# Tuning an antibody against a KTSC domain protein

The target was a KTSC domain-containing protein from a Bacillota bacterium: MNVMYSVEDFFVRIRQDAGKLKVTVWNSVGDKVVSDYVSAASLDKVWNNISKASSEAVVESIKERMK

The starting binder was an antibody Fv: VH: QVQLQQSGAELVRPGTSVKVSCKASGYTLRNRFYEWIKQRPGQGLEWIGVINLNKGVINYNEKFRVKATLTADKSSSTAYMQLSSLTSDDSAVYFCARNRLKYWGQGTLVTVSA VL: DIVMTQAAPSVPVTPGESVSISCRSSKSLLVSKSNNSLFWFLQRPGQSPQVLIYRASNRASGVPDRFSGSGSGTAFTLRISRVEAEDVGVYYCMQDYQLPYTFGSGTRLEIK

The predicted pose of the binder on its target:
């Protein structure tokens, strides 16, 4: 998987890397506010950290694309 | 109110390069992304790429990766697109847009003619 | 790349009546909770494109309520009720589900 898209004022990139997904999120001024790995086994605290750095809509968009 | 003023029409020869500018004025948008779109005469629209005024290029449409170079000057709130090695297929109106395609420049006609 | 298809290159309409314009995508544009990554634009002659609808069904600010968007997944419709002369132009759908964003080929609205 190698996709990039926008959600609200964020840009999101999801890239396959060594059996995990690398997620990058840029805010509206171009700061990289998320640079983390996720998987179907990721704990809630991982998702909560991404949500705090960006938004719940960003997390939902990532999870939907993992299905 | 946000306005995007693009540079004027260009008449250029094949094999040369051209640089189109897009300057934002009026209300200052928090969203710093500029997007570029190509429209050939009587044809549809093609998305070229996106650049952030502060951080540089975010992504190119692969079709345009060699053809187009996006740059920006944050001090003047101006985005630029350079088109290289021009051919007749590059003759089009080029638009810049901001805020998830809400605000559009007036377009810049580029005509490549021998 | 996601292919956007507008099967009708033009649609004629009598002023005051309604018209529907169709758009299909080669991939589901559903993002979450009935949220679909689809735009509708109008380009009037000699003008830049103007956003009419975002997220498949949300009208952009200042767009009259006679414009409405519907559909989900891979099939979408723009409905224009009580068509006026100022509605003449080319209507494009566009997906913003993933880069590169891609547009349909356009449907020209013609008043007869």
């Amino acid at each position: 998987m190698n996709v990039m898209y926008s959600v609200e004022d964020f840009f999101v990139r999801i890239r396959q890397d060594a059996g995990k997904l690398k997620v990058t999120v840029w805010n509206s001024v171009g700061d990289k506010v998320v640079s983390d790995y996720v998987s179907a086994a990721s704990l809630d605290k991982v998702w909560n950290n991404i949500s705090k750095a960006s938004s719940e809509a960003v997390v939902e968009s990532i999870k939907e694309r993992m299905k | 109110q946000v306005q995007l003023q693009q540079s004027g029409a260009e008449l250029v020869r094949p094999g040369t390069s051209v640089k189109v500018s897009c300057k934002a004025s009026g209300y200052t948008l928090r969203n710093r992304f500029y997007e570029w779109i190509k429209q050939r005469p009587g044809q549809g629209l093609e998305w070229i790429g996106v650049i952030n005024l502060n951080k540089g290029v975010i992504n190119y449409n692969e079709k345009f990766r060699v053809k187009a170079t996006l740059t920006a000057d944050k001090s003047s709130s101006t985005a630029y697109m350079q088109l290289s090695s021009l051919t007749s297929d590059d003759s089009a109106v080029y638009f810049c847009a901001r805020n998830r395609l809400k605000y559009w420049g007036q377009g810049t006609l580029v005509t490549v003619s021998a | 790349d996601i292919v956007m298809t507008q099967a009708a290159p033009s649609v004629p309409v009598t002023p005051g009546e309604s018209v529907s314009i169709s758009c299909r995508s080669s991939k589901s544009l559903l993002v979450s909770k009935s949220n679909n990554s689809l735009f509708w634009f109008l380009q009037r002659p000699g003008q830049s494109p103007q956003v009419l609808i975002y997220r498949a069904s949300n009208r952009a600010s200042g767009v009259p309520d006679r414009f409405s968007g519907s559909g989900s997944g891979t099939a979408f419709t723009l409905r224009i009720s009580r068509v006026e002369a100022e509605d003449v132009g080319v209507y494009y759908c566009m997906q913003d589900y993933q880069l590169p964003y891609t547009f349909g080929s356009g449907t020209r609205l013609e008043i007869k």

The site spanned the target's strand residues Met4, Ser6 and Phe11, loops at Glu8–Asp9 and Asn27–Asp31, and a helix bearing Ser61 and Arg65. Antibody residues are marked HC (heavy chain) or LC (light chain) and numbered sequentially along each chain; unmarked residues are the target's. Every structure, gain, loss and tie here was computed, not measured.

## Trial 1: HC p.Arg30Asn + HC p.Arg100Tyr + LC p.Ser32Ala

HC Arg100 hydrogen-bonded to Glu8's backbone, while HC Arg30 grazed Ser28 and LC Ser32 grazed Glu60. According to the prediction, this variant bound worse than the running best, still the starting design. HC Tyr100 reached Phe11 and bonded to Asp9's backbone, but HC Asn31 lost its Asp9 bond, a possible cost.

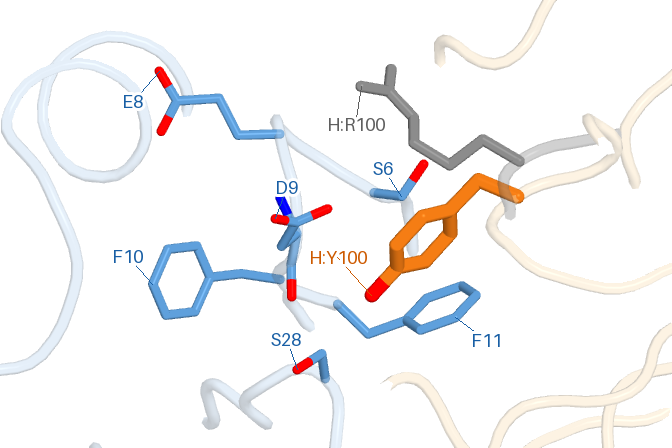
HC p.Arg100Tyr near Glu8, Asp9 and Phe11, with the old side chain gray, the new orange and target residues blue. Throughout, dashed lines are the polar contacts of just the one model drawn; the text follows the consensus of the predictions, so the two can differ.

## Trial 2: LC p.Val31Ser + LC p.Ser32Asn + LC p.Tyr97Phe + LC p.Tyr101Phe

LC Val31 and LC Ser32 met the helix, LC Tyr97 held Arg65, and LC Tyr101 hydrogen-bonded to Ser6. Versus the running best, predicted binding was worse. LC Phe97 kept Arg65, but LC Phe101 had no hydroxyl for Ser6, and bonds to Glu8 and Asp9 vanished, perhaps outweighing new packing.

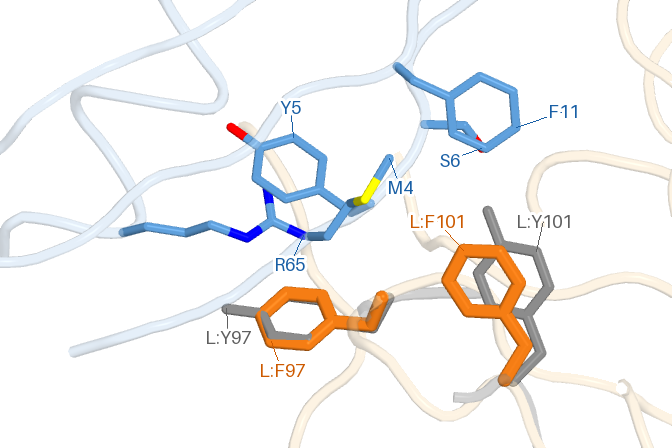
LC p.Tyr101Phe + LC p.Tyr97Phe near Ser6, Phe11 and Arg65.

## Trial 3: HC p.Asn31Asp + HC p.Asn52Ser + LC p.Leu99Val

HC Asn31 bonded to Asp9, HC Asn52 skimmed Ser28–Gly30, and LC Leu99 gripped Met4. This binder was predicted to stick far worse than the running best. No reliable pose emerged; placing an acid beside Asp9 may have contributed.

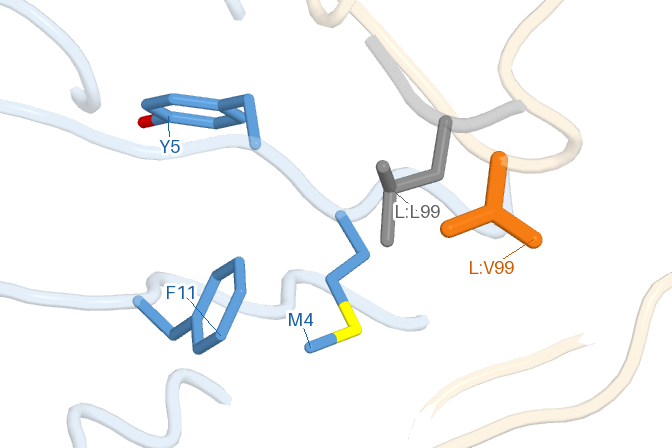
LC p.Leu99Val near Met4, Tyr5 and Phe11.

## Trial 4: LC p.Gln98Ser

LC Gln98 only brushed Val3–Tyr5 and Arg65. Relative to the running best, the change weakened the predicted interaction. The binder's placement became uncertain, which such faint contacts do not explain.

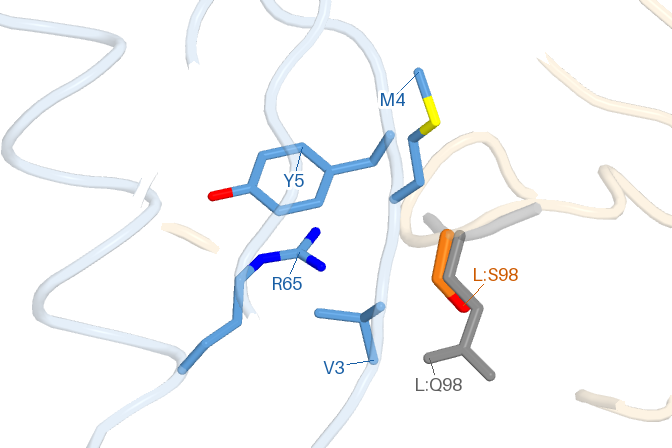
LC p.Gln98Ser near Val3, Met4, Tyr5 and Arg65.

## Trial 5: HC p.Val50Phe + HC p.Ile58Leu + LC p.Tyr97Met + LC p.Leu99Phe

HC Val50 lay against Phe11, HC Ile58 and LC Leu99 against Met4, and LC Tyr97 against Arg65. This variant was a far weaker predicted binder than the running best. It found no trustworthy pose, possibly because the added rings crowded the interface.

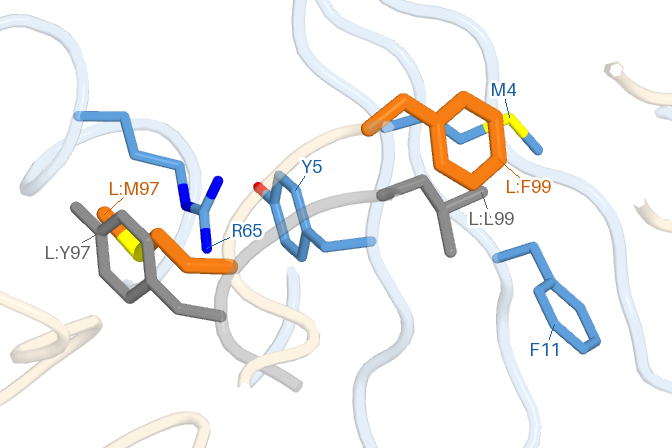
LC p.Leu99Phe + LC p.Tyr97Met near Met4, Phe11 and Arg65.

## Trial 6: HC p.Phe33Tyr

HC Phe33 rested on Phe11 and Ser28. Computed affinity rose far above the running best, and the change was kept. Tyrosine preserved that packing and hydrogen-bonded to Asn27's backbone, so its hydroxyl probably anchored the loop without sacrificing the ring's fit.

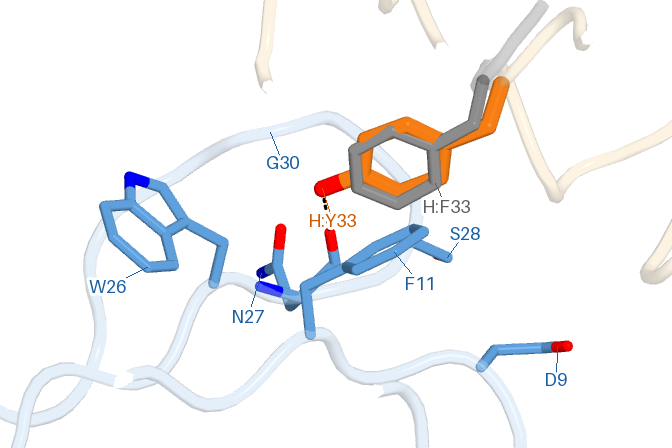
HC p.Phe33Tyr near Phe11, Asn27 and Ser28.

## Trial 7: HC p.Arg32Glu

HC Arg32 paired backbones with Ser28 and leaned on Val29. According to the prediction, the variant bound worse than the running best. Glutamate kept those contacts, but HC Asn54 lost its bond to Val29's backbone, suggesting an indirect cost.

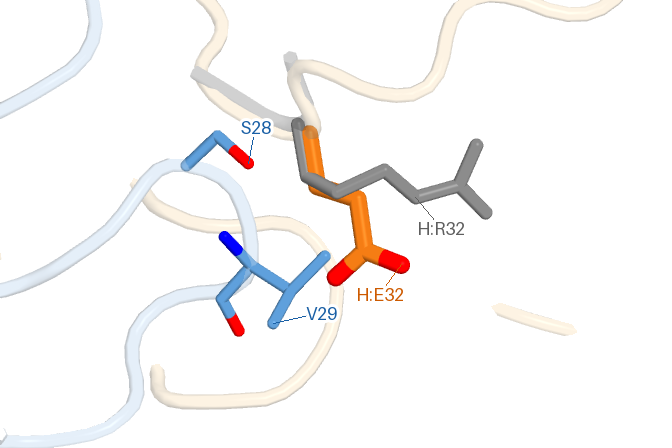
HC p.Arg32Glu beside Ser28 and Val29.

## Trial 8: HC p.Asn31Phe + HC p.Val50Ile + HC p.Asn52Thr + HC p.Asn99Pro

HC Asn31 bonded to Asp9 and HC Val50 touched Phe11; HC Asn52 grazed Ser28–Gly30 and HC Asn99 grazed Asp9. Versus the running best, modelled binding was far worse. The pose shifted and HC Arg32's backbone bond slid from Ser28 to Val29, probably spoiling the loop's fit.

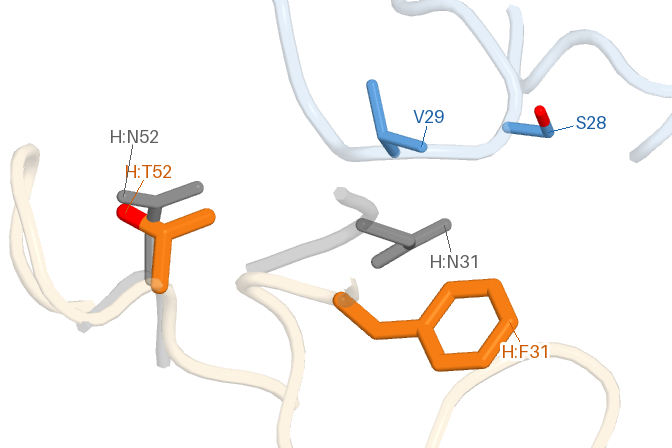
HC p.Asn31Phe + HC p.Asn52Thr near Ser28 and Val29, with the old binder overlaid on the new pose.

## Trial 9: HC p.Arg32Glu + HC p.Arg100Phe + LC p.Val31Leu

HC Arg32 held Ser28, HC Arg100 held Glu8, and LC Val31 skimmed the helix. This binder was expected to stick worse than the running best. HC Phe100 spread over Ser6, Glu8, Asp9 and Phe11, but HC p.Arg32Glu, unfavorable alone, may have masked any benefit.

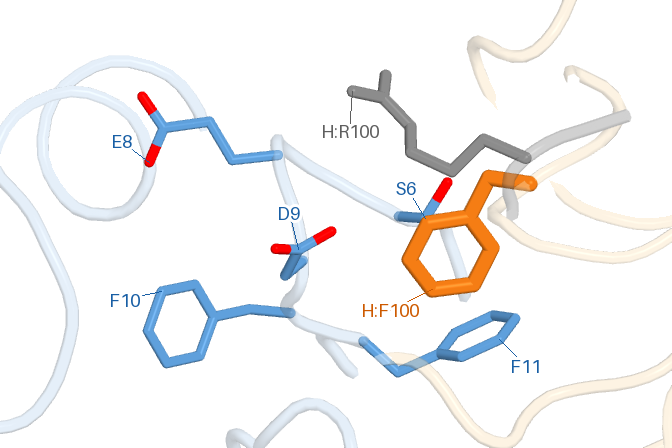
HC p.Arg100Phe near Ser6, Glu8, Asp9 and Phe11.

## Trial 10: HC p.Asn31Ser + HC p.Arg100Phe + LC p.Tyr101Arg

These positions hydrogen-bonded to Asp9, Glu8's backbone and Ser6, respectively. Relative to the running best, the predicted interaction strengthened, and all three changes stayed. HC Ser31 released Asp9, LC Arg101 kept the Ser6 bond, and HC Phe100 and LC Leu99 both packed against Phe11. Covering that hydrophobic ring plausibly helped, though no change was isolated.

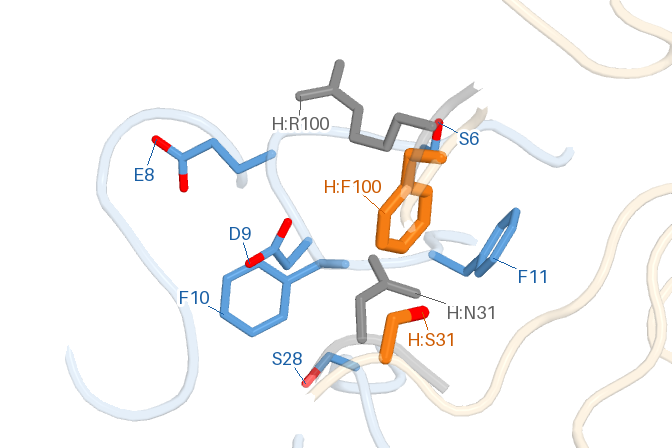
HC p.Arg100Phe + HC p.Asn31Ser near Asp9, Phe11 and Ser28.

## Trial 11: HC p.Arg30Thr + HC p.Phe100Arg + LC p.Val31Leu + LC p.Leu99Phe

HC Arg30 now formed a salt bridge with Asp9, HC Phe100 and LC Leu99 covered Phe11, and LC Val31 brushed the helix. The variant was a far weaker modelled binder than the running best. The bridge disappeared, and HC Arg100 abandoned Phe11 for Glu8, perhaps a poor trade. LC Phe99 added contact with Tyr5.

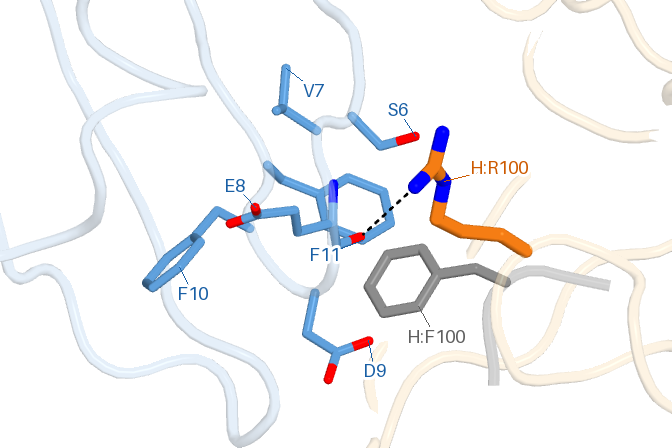
HC p.Phe100Arg near Glu8, Asp9 and Phe11.

## Trial 12: HC p.Arg30Thr

This trial isolated the change at HC Arg30, Asp9's partner. Predicted affinity stayed about level with the running best, which stood. The salt bridge broke while LC Ser32 gained a bond to Glu60. The bridge seemed dispensable, pointing to the other changes for trial 11's drop.

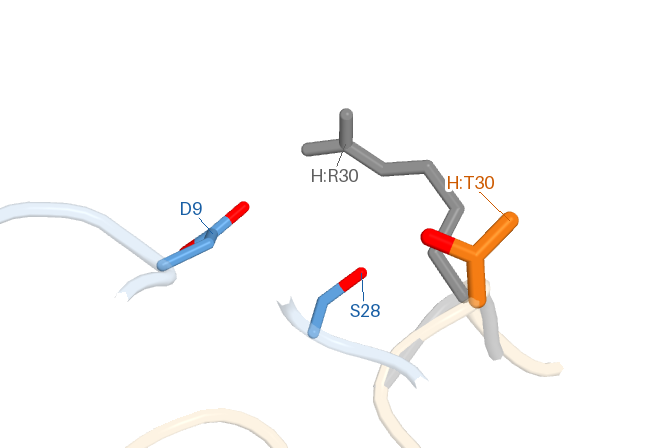
HC p.Arg30Thr near Asp9 and Ser28.

## Trial 13: HC p.Arg32Asn + HC p.Phe100Tyr + LC p.Ser32Phe + LC p.Tyr97Phe

The old residues' partners included Ser28, Phe11, Glu60 and Arg65, respectively. According to the prediction, the variant bound far worse than the running best. Most contacts survived, and HC Tyr100 exchanged Ser6 packing for a bond to Asp9's backbone. The contacts do not explain so large a drop.

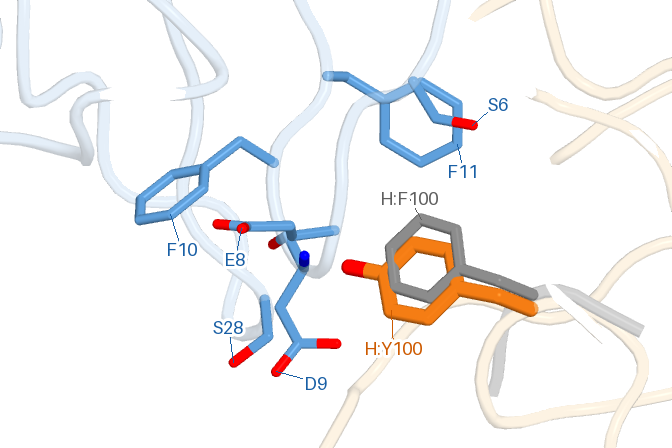
HC p.Phe100Tyr near Ser6, Asp9 and Phe11.

## Trial 14: LC p.Arg101Phe

LC Arg101 hydrogen-bonded to Ser6. Versus the running best, computed binding was worse. Phenylalanine barely reached Ser6, and LC Leu99 slipped off Phe11. As in trial 2, this position appeared to need a hydrogen-bonding side chain.

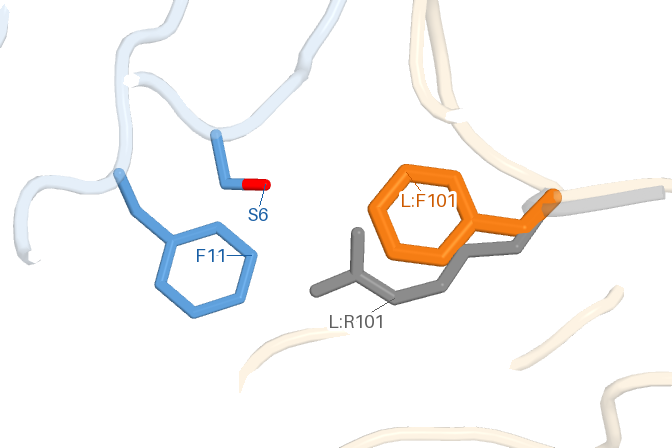
LC p.Arg101Phe near Ser6 and Phe11.

## Trial 15: LC p.Leu30Arg

LC Leu30 lightly touched Glu64. This binder was predicted to stick about as well as the running best, so the change was dropped. Arginine formed a salt bridge with Glu64, but peripheral charge pairs compete with water, which may explain the tie.

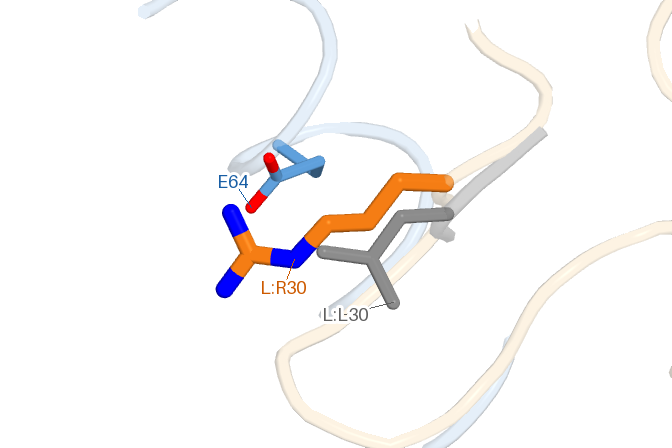
LC p.Leu30Arg beside Glu64.

## Trial 16: HC p.Ser31Lys + LC p.Ser32Asn + LC p.Arg101Lys

HC Ser31 grazed Ser28, LC Ser32 rested on Glu60, and LC Arg101 bonded to Ser6. Relative to the running best, the modelled interaction became far weaker. HC Lys31 bridged to Asp9 and LC Asn32 bonded to Glu60, but LC Lys101 lost Ser6 and LC Leu99 left Phe11. Those central losses probably dominated.

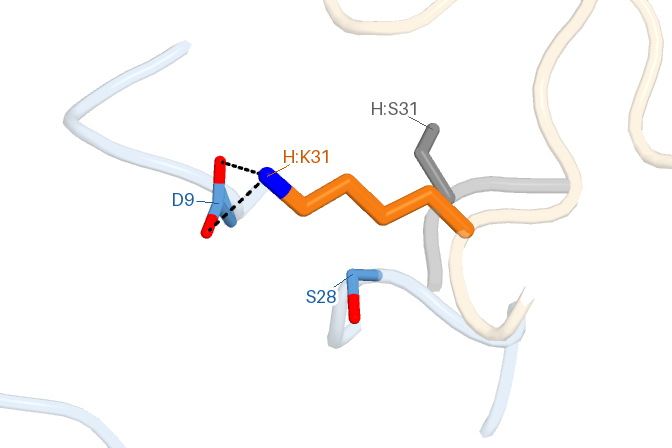
HC p.Ser31Lys near Asp9 and Ser28.

## Trial 17: HC p.Arg32Glu + HC p.Asn52Ala + HC p.Gly56Arg + LC p.Asp96Ser

HC Arg32 held Ser28 and Val29, HC Asn52 skimmed that loop, HC Gly56 had no stable partner, and LC Asp96 bonded to Ser6. The variant was a stronger predicted binder than the running best, and all four changes stayed. HC Arg56 formed a salt bridge with Asp31, HC Tyr33 and HC Asn54 engaged Gly30, and LC Ser96 kept Ser6. A closer grip on the loop may have offset HC Glu32's earlier cost.

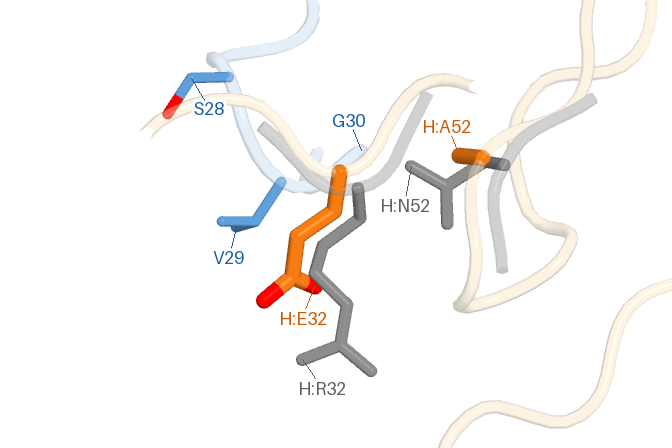
HC p.Arg32Glu + HC p.Asn52Ala near Ser28, Val29 and Gly30.

## Trial 18: HC p.Tyr33Phe + HC p.Ala52Gly + LC p.Leu30Phe + LC p.Leu99Ser

HC Tyr33 bonded to Asn27, HC Ala52 grazed Val29–Gly30, LC Leu30 grazed Glu64, and LC Leu99 packed against Met4 and Phe11. Expected affinity sank far below the running best. HC Phe33 lost the Asn27 bond, LC Ser99 lost Phe11, and HC Asn54 released Asp31. Given trial 6, the missing hydroxyl probably mattered.

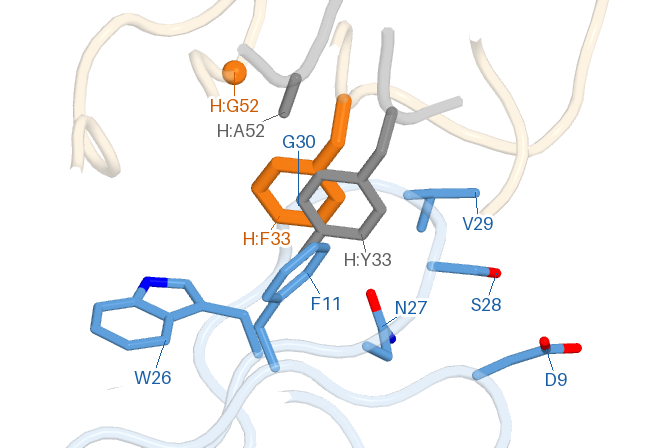
HC p.Tyr33Phe + HC p.Ala52Gly near Phe11, Asn27 and Gly30.

## The resulting design

The overall best combined trials 6, 10 and 17 and was predicted to bind far better than the start: VH: QVQLQQSGAELVRPGTSVKVSCKASGYTLRSEYYEWIKQRPGQGLEWIGVIALNKRVINYNEKFRVKATLTADKSSSTAYMQLSSLTSDDSAVYFCARNFLKYWGQGTLVTVSA VL: DIVMTQAAPSVPVTPGESVSISCRSSKSLLVSKSNNSLFWFLQRPGQSPQVLIYRASNRASGVPDRFSGSGSGTAFTLRISRVEAEDVGVYYCMQSYQLPRTFGSGTRLEIK

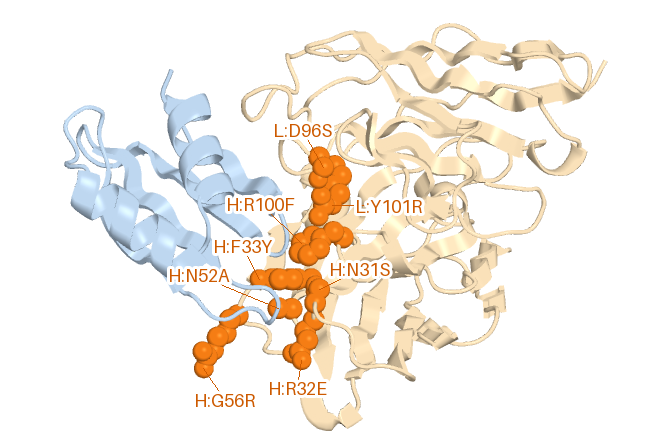
The final complex, with the target pale blue, the binder pale orange and changed side chains as orange spheres.

## What this target wants

The predictions favored hydrophobic cover for Phe11 from HC Tyr33, HC Val50, HC Phe100 and LC Leu99, with polar anchors around it. The clearest anchor was HC Tyr33's bond to Asn27's backbone. Ser6 favored a hydrogen-bonding partner at LC position 101, supplied by arginine or tyrosine but not by lysine or phenylalanine.

Backbone bonds from HC Glu32 to Ser28, LC Leu99 to Met4 and LC Tyr97 to Arg65 also carried the interface, while HC Asn54 and HC Arg56 held the loop around Asp31. Salt bridges to Asp9 and Glu64 made little predicted difference.

The predictions argued against removing HC Tyr33's hydroxyl, uncovering Phe11 or shortening LC Gln98 to serine. Every variant replacing LC Leu99 also fared far worse, although that position was never changed alone.